# Fitting a nanobody to a DinB-like protein

The target is a DinB-like domain-containing protein from Actinomycetota, possibly one domain of a longer chain.

Target sequence: MTIEFPAPTTPAADQAEVFVRYLDYYRETLLSKVAALPAAELRASRLPSGWTPLELVKHLRHVERRWIEWGFQGAPVDDPWADRRDDRWHVGPAESLEQLTAELRAQGEHTTAVARGTALDAIGRPGPRWDGADPASLERILFHLLQEYARHTGHIDIVAELTGGPTGE

Starting nanobody (VHH): EVQLQASGGGLVQPGGSLRLSCAASGIKLSEFIMSWYRQAPGKQREVVATIMGRSGRKYQDSVEGRFTISRDMAKNTVYLQMNSLKPEDTAVYFCNAEGESFFDDQYWGQGTQVTVSS

A model of the two together, with the target as the first chain:
Amino acid sequence: MTIEFPAPTTPAADQAEVFVRYLDYYRETLLSKVAALPAAELRASRLPSGWTPLELVKHLRHVERRWIEWGFQGAPVDDPWADRRDDRWHVGPAESLEQLTAELRAQGEHTTAVARGTALDAIGRPGPRWDGADPASLERILFHLLQEYARHTGHIDIVAELTGGPTGE
Amino acid sequence: EVQLQASGGGLVQPGGSLRLSCAASGIKLSEFIMSWYRQAPGKQREVVATIMGRSGRKYQDSVEGRFTISRDMAKNTVYLQMNSLKPEDTAVYFCNAEGESFFDDQYWGQGTQVTVSS
């Protein structure tokens, strides 16, 4: 299902809903654009840096997981850097777009529940991510997630343009 | 300006120990992936150990059980404790800081020489 761009003139109940709508929009837009790429592009890289579209999808799920569960909630997280192997992003041969999409969407539901259930100025719990440093506020974490999604959707737009696929917002 | 200052290298006999230090300024360790790399003569630079938070440690197979990466958040410093050193551990050791995204800047310290010989 296509989510409308949450234009600044679209009413929202509060600031948390603004974050939720933008994050929902970008998650689904990124997933839609990746799904529209030719199958050969999903595991290929057009850059010397070597990243692939599937790696981007996996990375974004783990960015949310590291900042929400591991960071804000202070929860222990098994292998918080599971999106990496040998100093680069990594997707195993058995990890399909369908699986990675489902995992990203499930993570998005968790992030949304936290954003709706918690004051934006709440400070995160101490935990392994912070290791004695001051945790970030929920608002700062949500902004960080938003810029990650916006930036990486732009990267997928470039790949899509190079392959003749869909671009834009 | 980001600066990473590695120190603690030296000459040691096989079976000996060294502790490397990497003092960071211009970054907060909680926001970066910190790693130790090494480069032996004629070889490519390779990752030895990585730390991301209290529990996020990874090691190259050849050093697991002998090397320990740790950090001190108050001193903004990363350490590599190297025990049971072998001649094949001889290399220049570098510390590295990188962000979560592949597109984020990486920062490198100057190397410190570790030589393991009888």
């Amino acid at each position: 299902m296509t989510i409308e761009f949450p234009a600044p003139t679209t009413p929202a109940a509060d600031q948390a809903e603004v974050f939720v709508r933008y994050l929902d929009y970008y998650r689904e837009t990124l997933l839609s654009k990746v799904a529209a790429l030719p199958a050969a592009e999903l595991r290929a890289s057009r850059l010397p840096s070597g990243w692939t579209p599937l790696e981007l999808v996996k990375h974004l799920r783990h960015v949310e997981r590291r900042w929400i569960e591991w960071g804000f909630q202070g929860a222990p997280v098994d292998d918080p850097w599971a999106d990496r192997r040998d100093d680069r992003w990594h997707v195993g041969p058995a990890e399909s777009l369908e699986q990675l999409t489902a995992e990203l969407r499930a993570q998005g539901e968790h992030t949304t529940a936290v954003a709706r259930g918690t004051a934006l100025d709440a400070i995160g719990r101490p935990g392994p991510r912070w290791d004695g440093a001051d945790p970030a506020s929920l608002e700062r974490i949500l902004f960080h997630l938003l810029q990650e999604y916006a930036r990486h959707t732009g990267h997928i737009d470039i790949v899509a343009e190079l392959t003749g696929g869909p671009t834009g917002e | 300006e980001v600066q990473l200052q590695a120190s603690g290298g030296g000459l040691v006999q096989p079976g000996g120990s060294l502790r490397l230090s990497c003092a960071a300024s211009g970054i907060k360790l909680s926001e970066f992936i910190m790693s130790w790399y090494r480069q032996a003569p004629g070889k490519q630079r390779e990752v030895v150990a990585t730390i991301m938070g209290r529990s996020g440690r990874k090691y190259q197979d050849s050093v697991e059980g002998r090397f320990t990466i740790s950090r001190d958040m108050a001193k903004n410093t990363v350490y590599l404790q190297m025990n049971s050193l072998k001649p094949e551990d001889t290399a220049v050791y570098f510390c590295n800081a990188e962000g979560e995204s592949f597109f984020d800047d990486q920062y490198w310290g100057q190397g410190t020489q570790v030589t393991v010989s009888s």

The site combines helix residues, including the target's R66, W67, W70, E148, R151 and H152, with loops carrying W51, W81, R84, W89 and D131. It is rich in tryptophans and charges.

All structures and outcomes here come from a prediction model, and none has been tested experimentally. Each mutant is compared with the parent sequence, the best design up to that point. Mutated residues belong to the nanobody and their partners to the target. Numbering is sequential along each chain, with no antibody scheme.

## 1. Positions 58 and 101

Q: What do K to T at position 58 and S to Y at position 101 do? K58, in CDR2, forms a salt bridge with D79 and hydrogen-bonds to the backbone of W81 and R84. S101, in CDR3, grazes H59, W89, E148, R151 and H152.

A: The predicted effect is negative, and the model cannot place the mutant reliably. Threonine cannot make that salt bridge, and tyrosine may crowd the serine's surroundings.

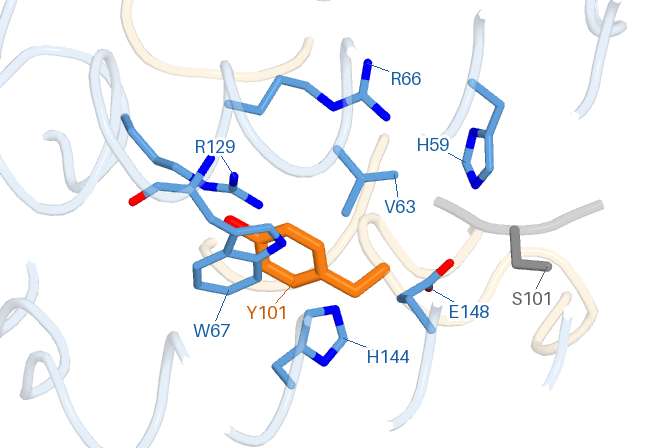
S to Y at position 101, overlaid on the parent's pose near H59, R66 and E148, with the old side chain gray, the new one orange and target residues blue. In every panel, a dashed line is a polar contact in that particular model; the text goes by what most predictions agree on, which may be fewer bonds.

## 2. Positions 30, 55 and 100

Q: How about S to G at position 30, S to K at 55 and E to P at 100? S30 (CDR1) brushes R129 and A133, and S55 (CDR2) brushes W70 and P128. E100 (CDR3) pairs with R66, hydrogen-bonds to W67 and rests against W67 and W81, though near the like-charged E148.

A: Computed binding goes down, with no dependable pose. Proline removes the charge and constrains the backbone, making it a plausible culprit.

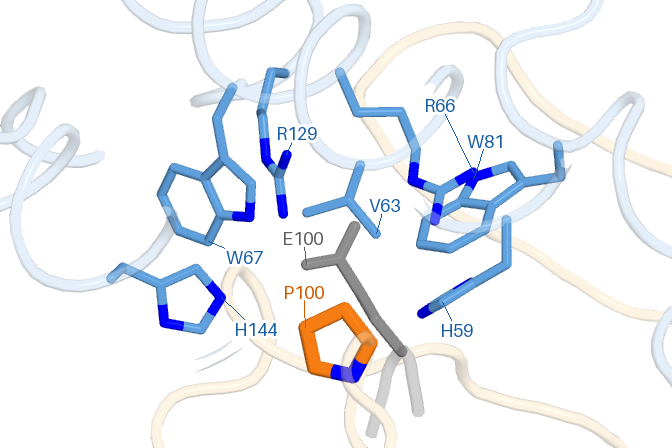
E to P at position 100, overlaid on the parent's pose beside R66, W67 and W81.

## 3. Positions 52, 102 and 103

Q: What follows from M to S at position 52, F to L at 102 and F to S at 103? M52 (CDR2) leans on W81. In CDR3, F102 contacts S49 and W89, while F103 contacts W51 and H155 and hydrogen-bonds through its backbone to R151.

A: This is a poorer predicted binder, of uncertain placement. All three side chains shrink, probably leaving the tryptophans less covered.

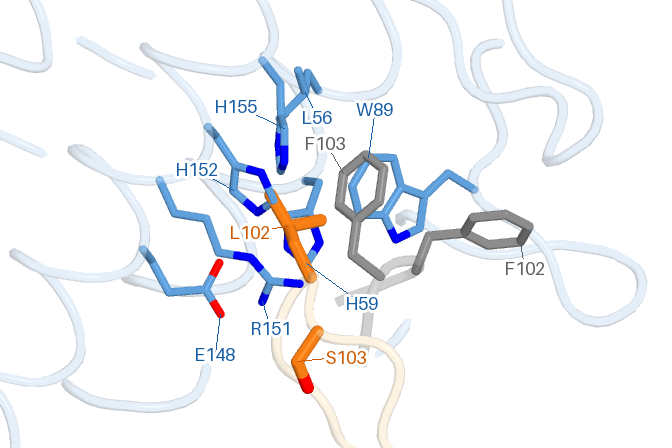
F to S at position 103 and F to L at 102, overlaid on the parent's pose near W89, R151 and H155.

## 4. Positions 101, 103 and 104

Q: What if CDR3 takes S to G at position 101, F to M at 103 and D to Y at 104? S101 lies near H152, F103 meets W51 and H155, and D104 forms a salt bridge with R151, close to E148.

A: The mutant is less likely to bind, by the model, and its pose is unresolved. Losing the acid beside R151 may matter, as may glycine's flexibility.

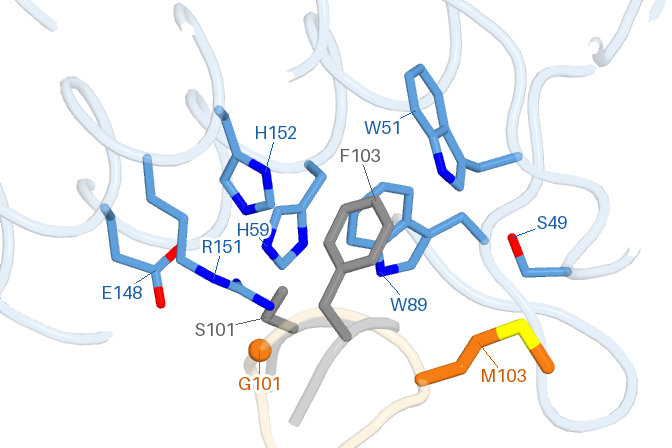
F to M at position 103 and S to G at 101, with W51, W89 and R151.

## 5. Positions 33 and 102

Q: What about I to V at position 33 and F to Y at 102? I33 (CDR1) sits against W81 and R84, and F102 against S49 and W89.

A: The pair is predicted to diminish binding. These are conservative mutations, and without a trustworthy pose, contacts cannot explain the result.

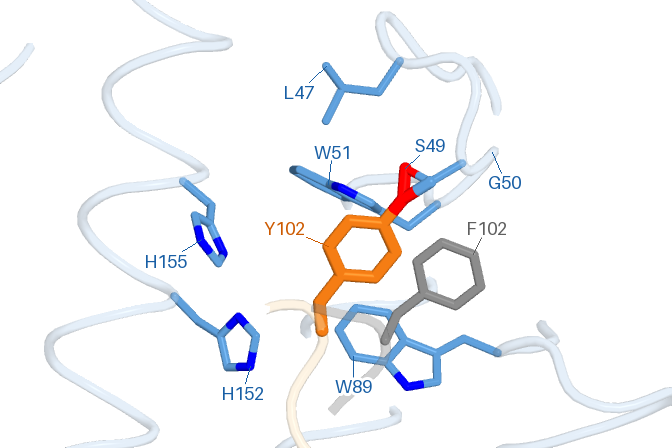
F to Y at position 102, with S49, W51 and W89.

## 6. Positions 33, 53 and 100

Q: How do I to L at position 33, G to N at 53 and E to H at 100 fare? I33 touches W81 and R84, G53 (CDR2) skims W70, P128 and R129, and E100 pairs with R66.

A: Computed binding goes down, and no clear arrangement emerges. Histidine cannot supply a negative charge for R66, though the other mutations may contribute.

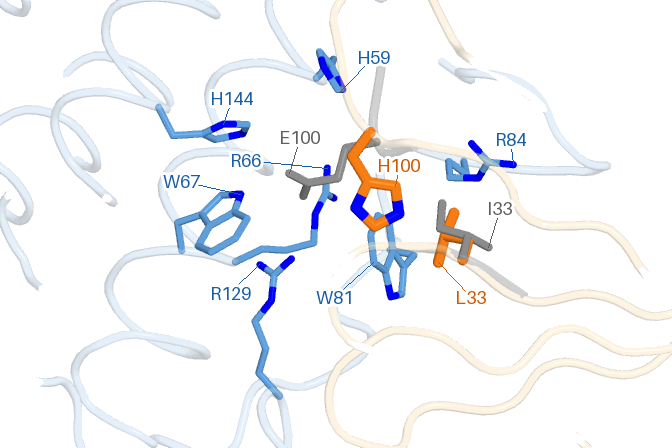
E to H at position 100 and I to L at 33, overlaid on the parent's pose near R66, W81 and R84.

## 7. Positions 30 and 101

Q: What comes of S to D at position 30 and S to T at 101? S30 only grazes R129 and A133, and S101 the patch around H152.

A: The predicted effect is negative, with the nanobody's placement in doubt. Such faint original contacts offer no explanation.

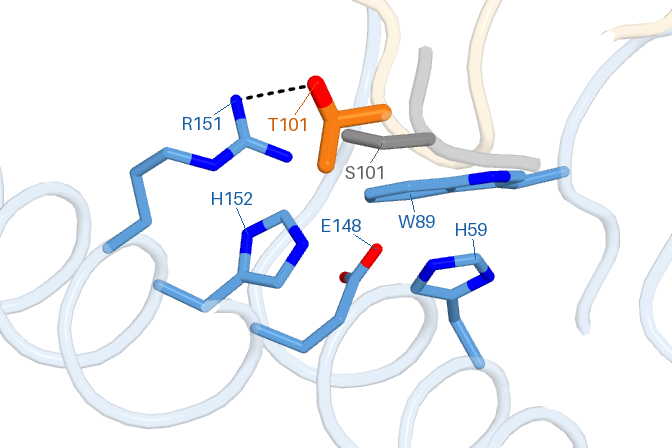
S to T at position 101, among H59, W89, E148, R151 and H152.

## 8. Positions 52 and 100

Q: What happens with M to W at position 52 and E to Y at 100? Both original residues touch W81, and E100 also engages R66 and W67.

A: The result is a poorer predicted binder that the model struggles to position. The rings may crowd W81, and the acid facing R66 is gone.

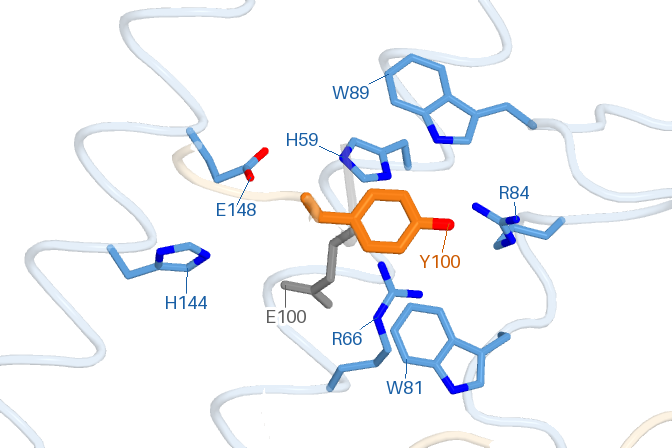
E to Y at position 100, overlaid on the parent's pose near R66, W81 and E148.

## 9. Positions 102 and 103

Q: What do F to H at position 102 and F to Y at 103 do? Between them, these phenylalanines cover S49, W89, W51 and H155.

A: They are predicted to diminish binding, leaving no reliable pose. More polar rings may suit this largely aromatic patch less well.

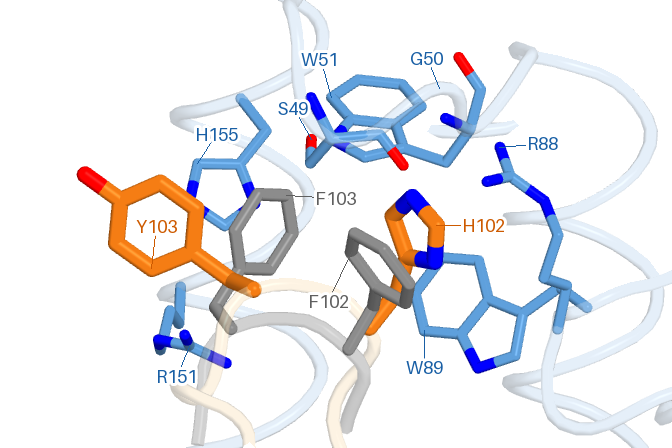
F to Y at position 103 and F to H at 102, with W51, W89 and H155.

## 10. Positions 100 and 102

Q: How about E to V at position 100 and F to L at 102? E100 engages R66, W67 and W81, while F102 rests on S49 and W89.

A: By the model, this mutant is less likely to bind, and its orientation is unclear. Valine can form neither of the glutamate's polar bonds, and leucine probably covers less of W89.

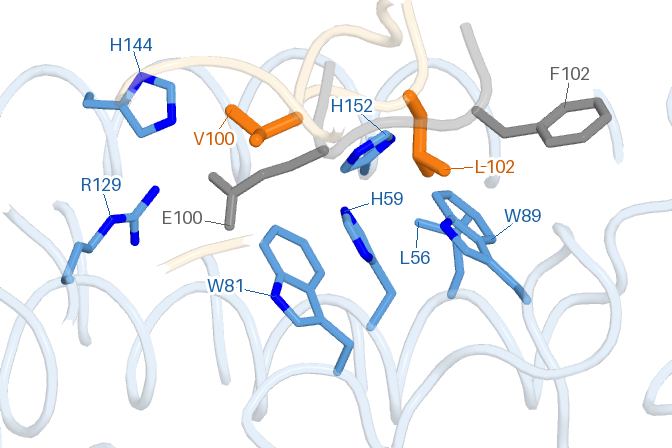
E to V at position 100 and F to L at 102, overlaid on the parent's pose near W81 and W89.

## 11. Positions 53 and 102

Q: What follows from G to D at position 53 and F to W at 102? G53 skims W70, P128 and R129, and F102 contacts S49 and W89.

A: Computed binding goes up sharply, and this mutant becomes the parent sequence. D53 settles against W70 and hydrogen-bonds to W81, while W102 spreads across W51, R88 and W89. The aspartate plausibly adds an anchor where glycine had no side chain, and the larger ring offers more surface, but their contributions are not separated.

Elsewhere, the nanobody's S30, E31 and E100 gain contact with W130, W67 and V63, respectively. Its framework residues Y37 and V47 let go of D87, and its R54 loses a backbone hydrogen bond to P128.

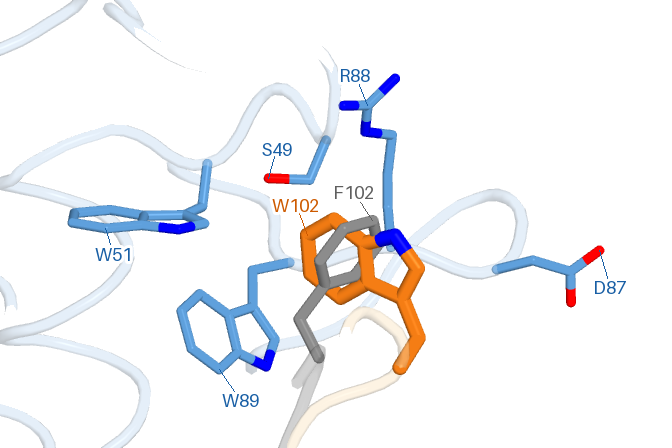
F to W at position 102, with W51, R88 and W89.

## 12. Positions 30, 32 and 102

Q: What about S to I at position 30, F to Y at 32 and W to F at 102? S30 touches W130 and hydrogen-bonds through its backbone to R129. F32 (CDR1) has no steady partner, and W102 covers W51, R88 and W89.

A: Predicted binding is about the same, so the parent sequence stays. I30 lies against R129 and W130, Y32 remains unengaged, and F102 meets S49, W51 and W89. The nanobody's E100 gains a salt bridge to R129 but loses its hydrogen bond to W67. Either ring seems workable at 102, which hints that D53 drove much of the earlier gain, although the CDR1 mutations could be compensating.

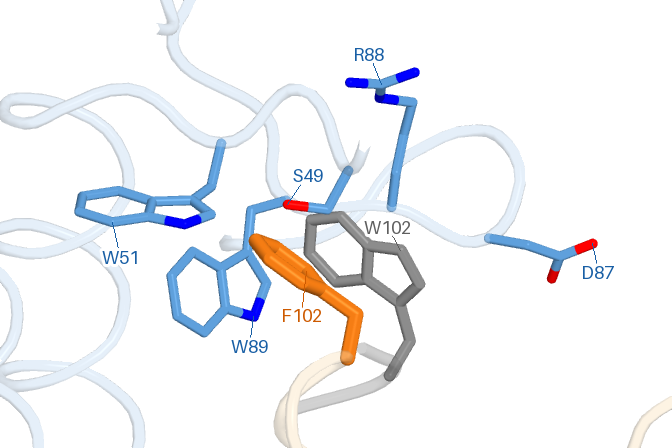
W to F at position 102, with S49, W51 and W89.

## 13. Positions 53 and 104

Q: How do D to Q at position 53 and D to Y at 104 fare? D53 engages W70 and W81, and D104 pairs with R151.

A: The predicted effect is strongly negative, and the pose becomes uncertain. Glutamine may be too long to reproduce the aspartate's fit, and tyrosine cannot keep the salt bridge.

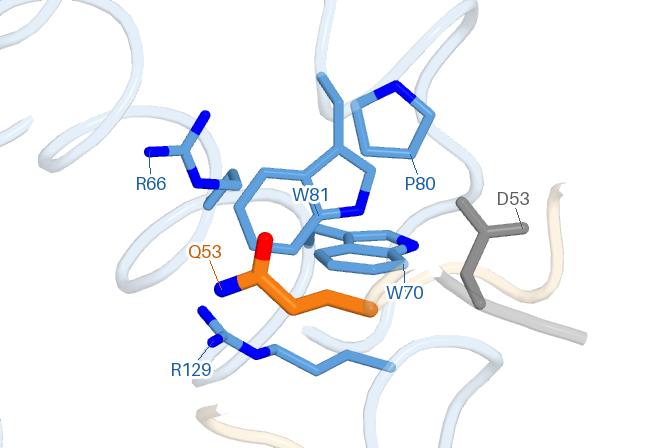
D to Q at position 53, overlaid on the parent's pose beside W70 and W81.

## 14. Positions 52, 101 and 103

Q: What comes of M to R at position 52, S to L at 101 and F to L at 103? M52 rests on W81, with a backbone hydrogen bond to it. S101 now hydrogen-bonds to H152, and F103 touches S49, W51, W89 and H155.

A: This mutant is far less likely to bind, by the model, and cannot be placed with confidence. L101 would put a greasy group among polar residues, and R52 a positive charge near an arginine-rich surface.

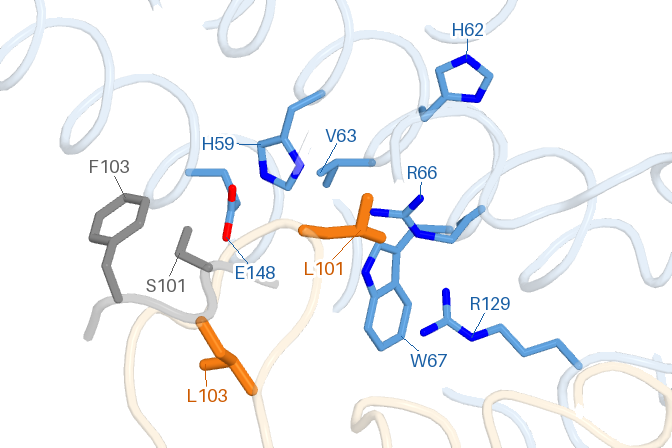
S to L at position 101 and F to L at 103, overlaid on the parent's pose near H59, R66 and E148.

## 15. Positions 54 and 56

Q: What if CDR2 takes R to K at position 54 and G to N at 56? R54 lies against D131 and forms a salt bridge with it, while G56 has no lasting contact.

A: The pair is predicted to boost binding, and both mutations are carried forward. K54 still touches D131, without the salt bridge, and N56 reaches W81. The nanobody's E100 gains a salt bridge to R129 and leaves V63, while its S30 leaves W130. Extra coverage of W81 and the new charge pair may outweigh the losses.

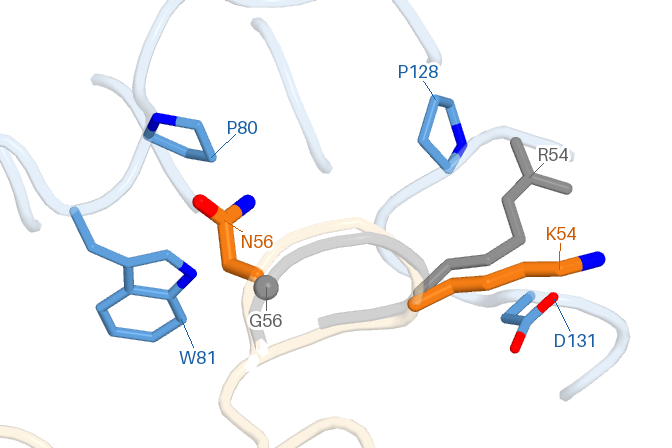
R to K at position 54 and G to N at 56, with W81 and D131.

## 16. Positions 57, 101 and 103

Q: What do R to K at position 57, S to D at 101 and F to L at 103 do? R57 (CDR2) has no steady partner. In this parent, S101 hydrogen-bonds to H59, E148 and H152, while F103 touches S49, W51 and H155 and hydrogen-bonds through its backbone to R151.

A: The mutant is a better predicted binder and becomes the parent sequence. D101 forms a salt bridge with R151, keeps the hydrogen bond to H152 and contacts W89, despite the like-charged E148 nearby. L103 rests on W51 and W89, K57 stays unengaged, and the nanobody's S30 regains W130. The new salt bridge is a plausible cause, though not isolated. L103 also appeared in mutant 14, so that loss more likely came from R52 or L101.

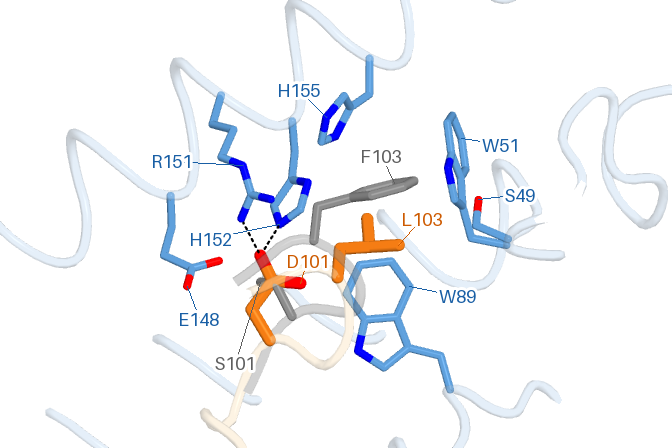
F to L at position 103 and S to D at 101, with W51, W89, R151 and H152.

## The resulting design

Mutant 16 is the best overall, carrying D53, K54, N56, K57, D101, W102 and L103. It is a far better predicted binder than the starting nanobody, though the model is only moderately confident in its interface.

Final sequence: EVQLQASGGGLVQPGGSLRLSCAASGIKLSEFIMSWYRQAPGKQREVVATIMDKSNKKYQDSVEGRFTISRDMAKNTVYLQMNSLKPEDTAVYFCNAEGEDWLDDQYWGQGTQVTVSS

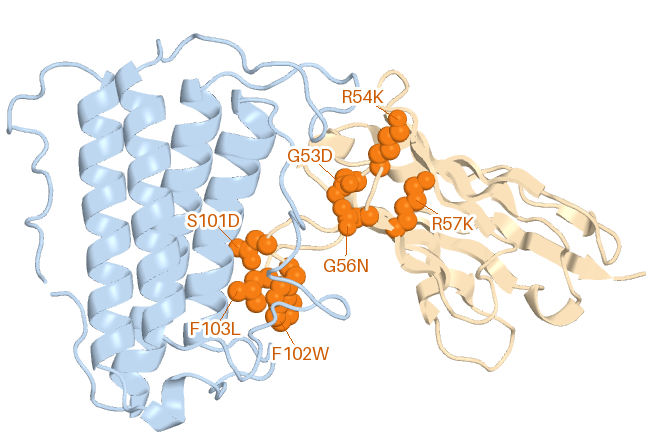
The final complex, with the target pale blue, the nanobody pale orange and side chains that differ from the start as orange spheres.

## What this target wants

The predictions favor an acidic CDR3 facing the target's arginines. The nanobody's E98 pairs with R84, E100 with R66 and R129, and D101 and D104 with R151. Between these acids, they favor tryptophan or phenylalanine at position 102 and leucine or phenylalanine at 103, covering the target's W51 and W89.

The target's W81 is the other hub. The nanobody's I33, M52 and N56 gather around it, while a short acid at 53 hydrogen-bonds to it and rests on W70. At the edge, K54 and framework M73 touch the target's D131.

The predictions argue against removing the acids at 53, 100 or 104, replacing M52 with serine, tryptophan or arginine, placing bulky side chains at 101, or making 102 and 103 more polar. Every mutant combines several mutations, so these are leanings, with no single residue's effect established.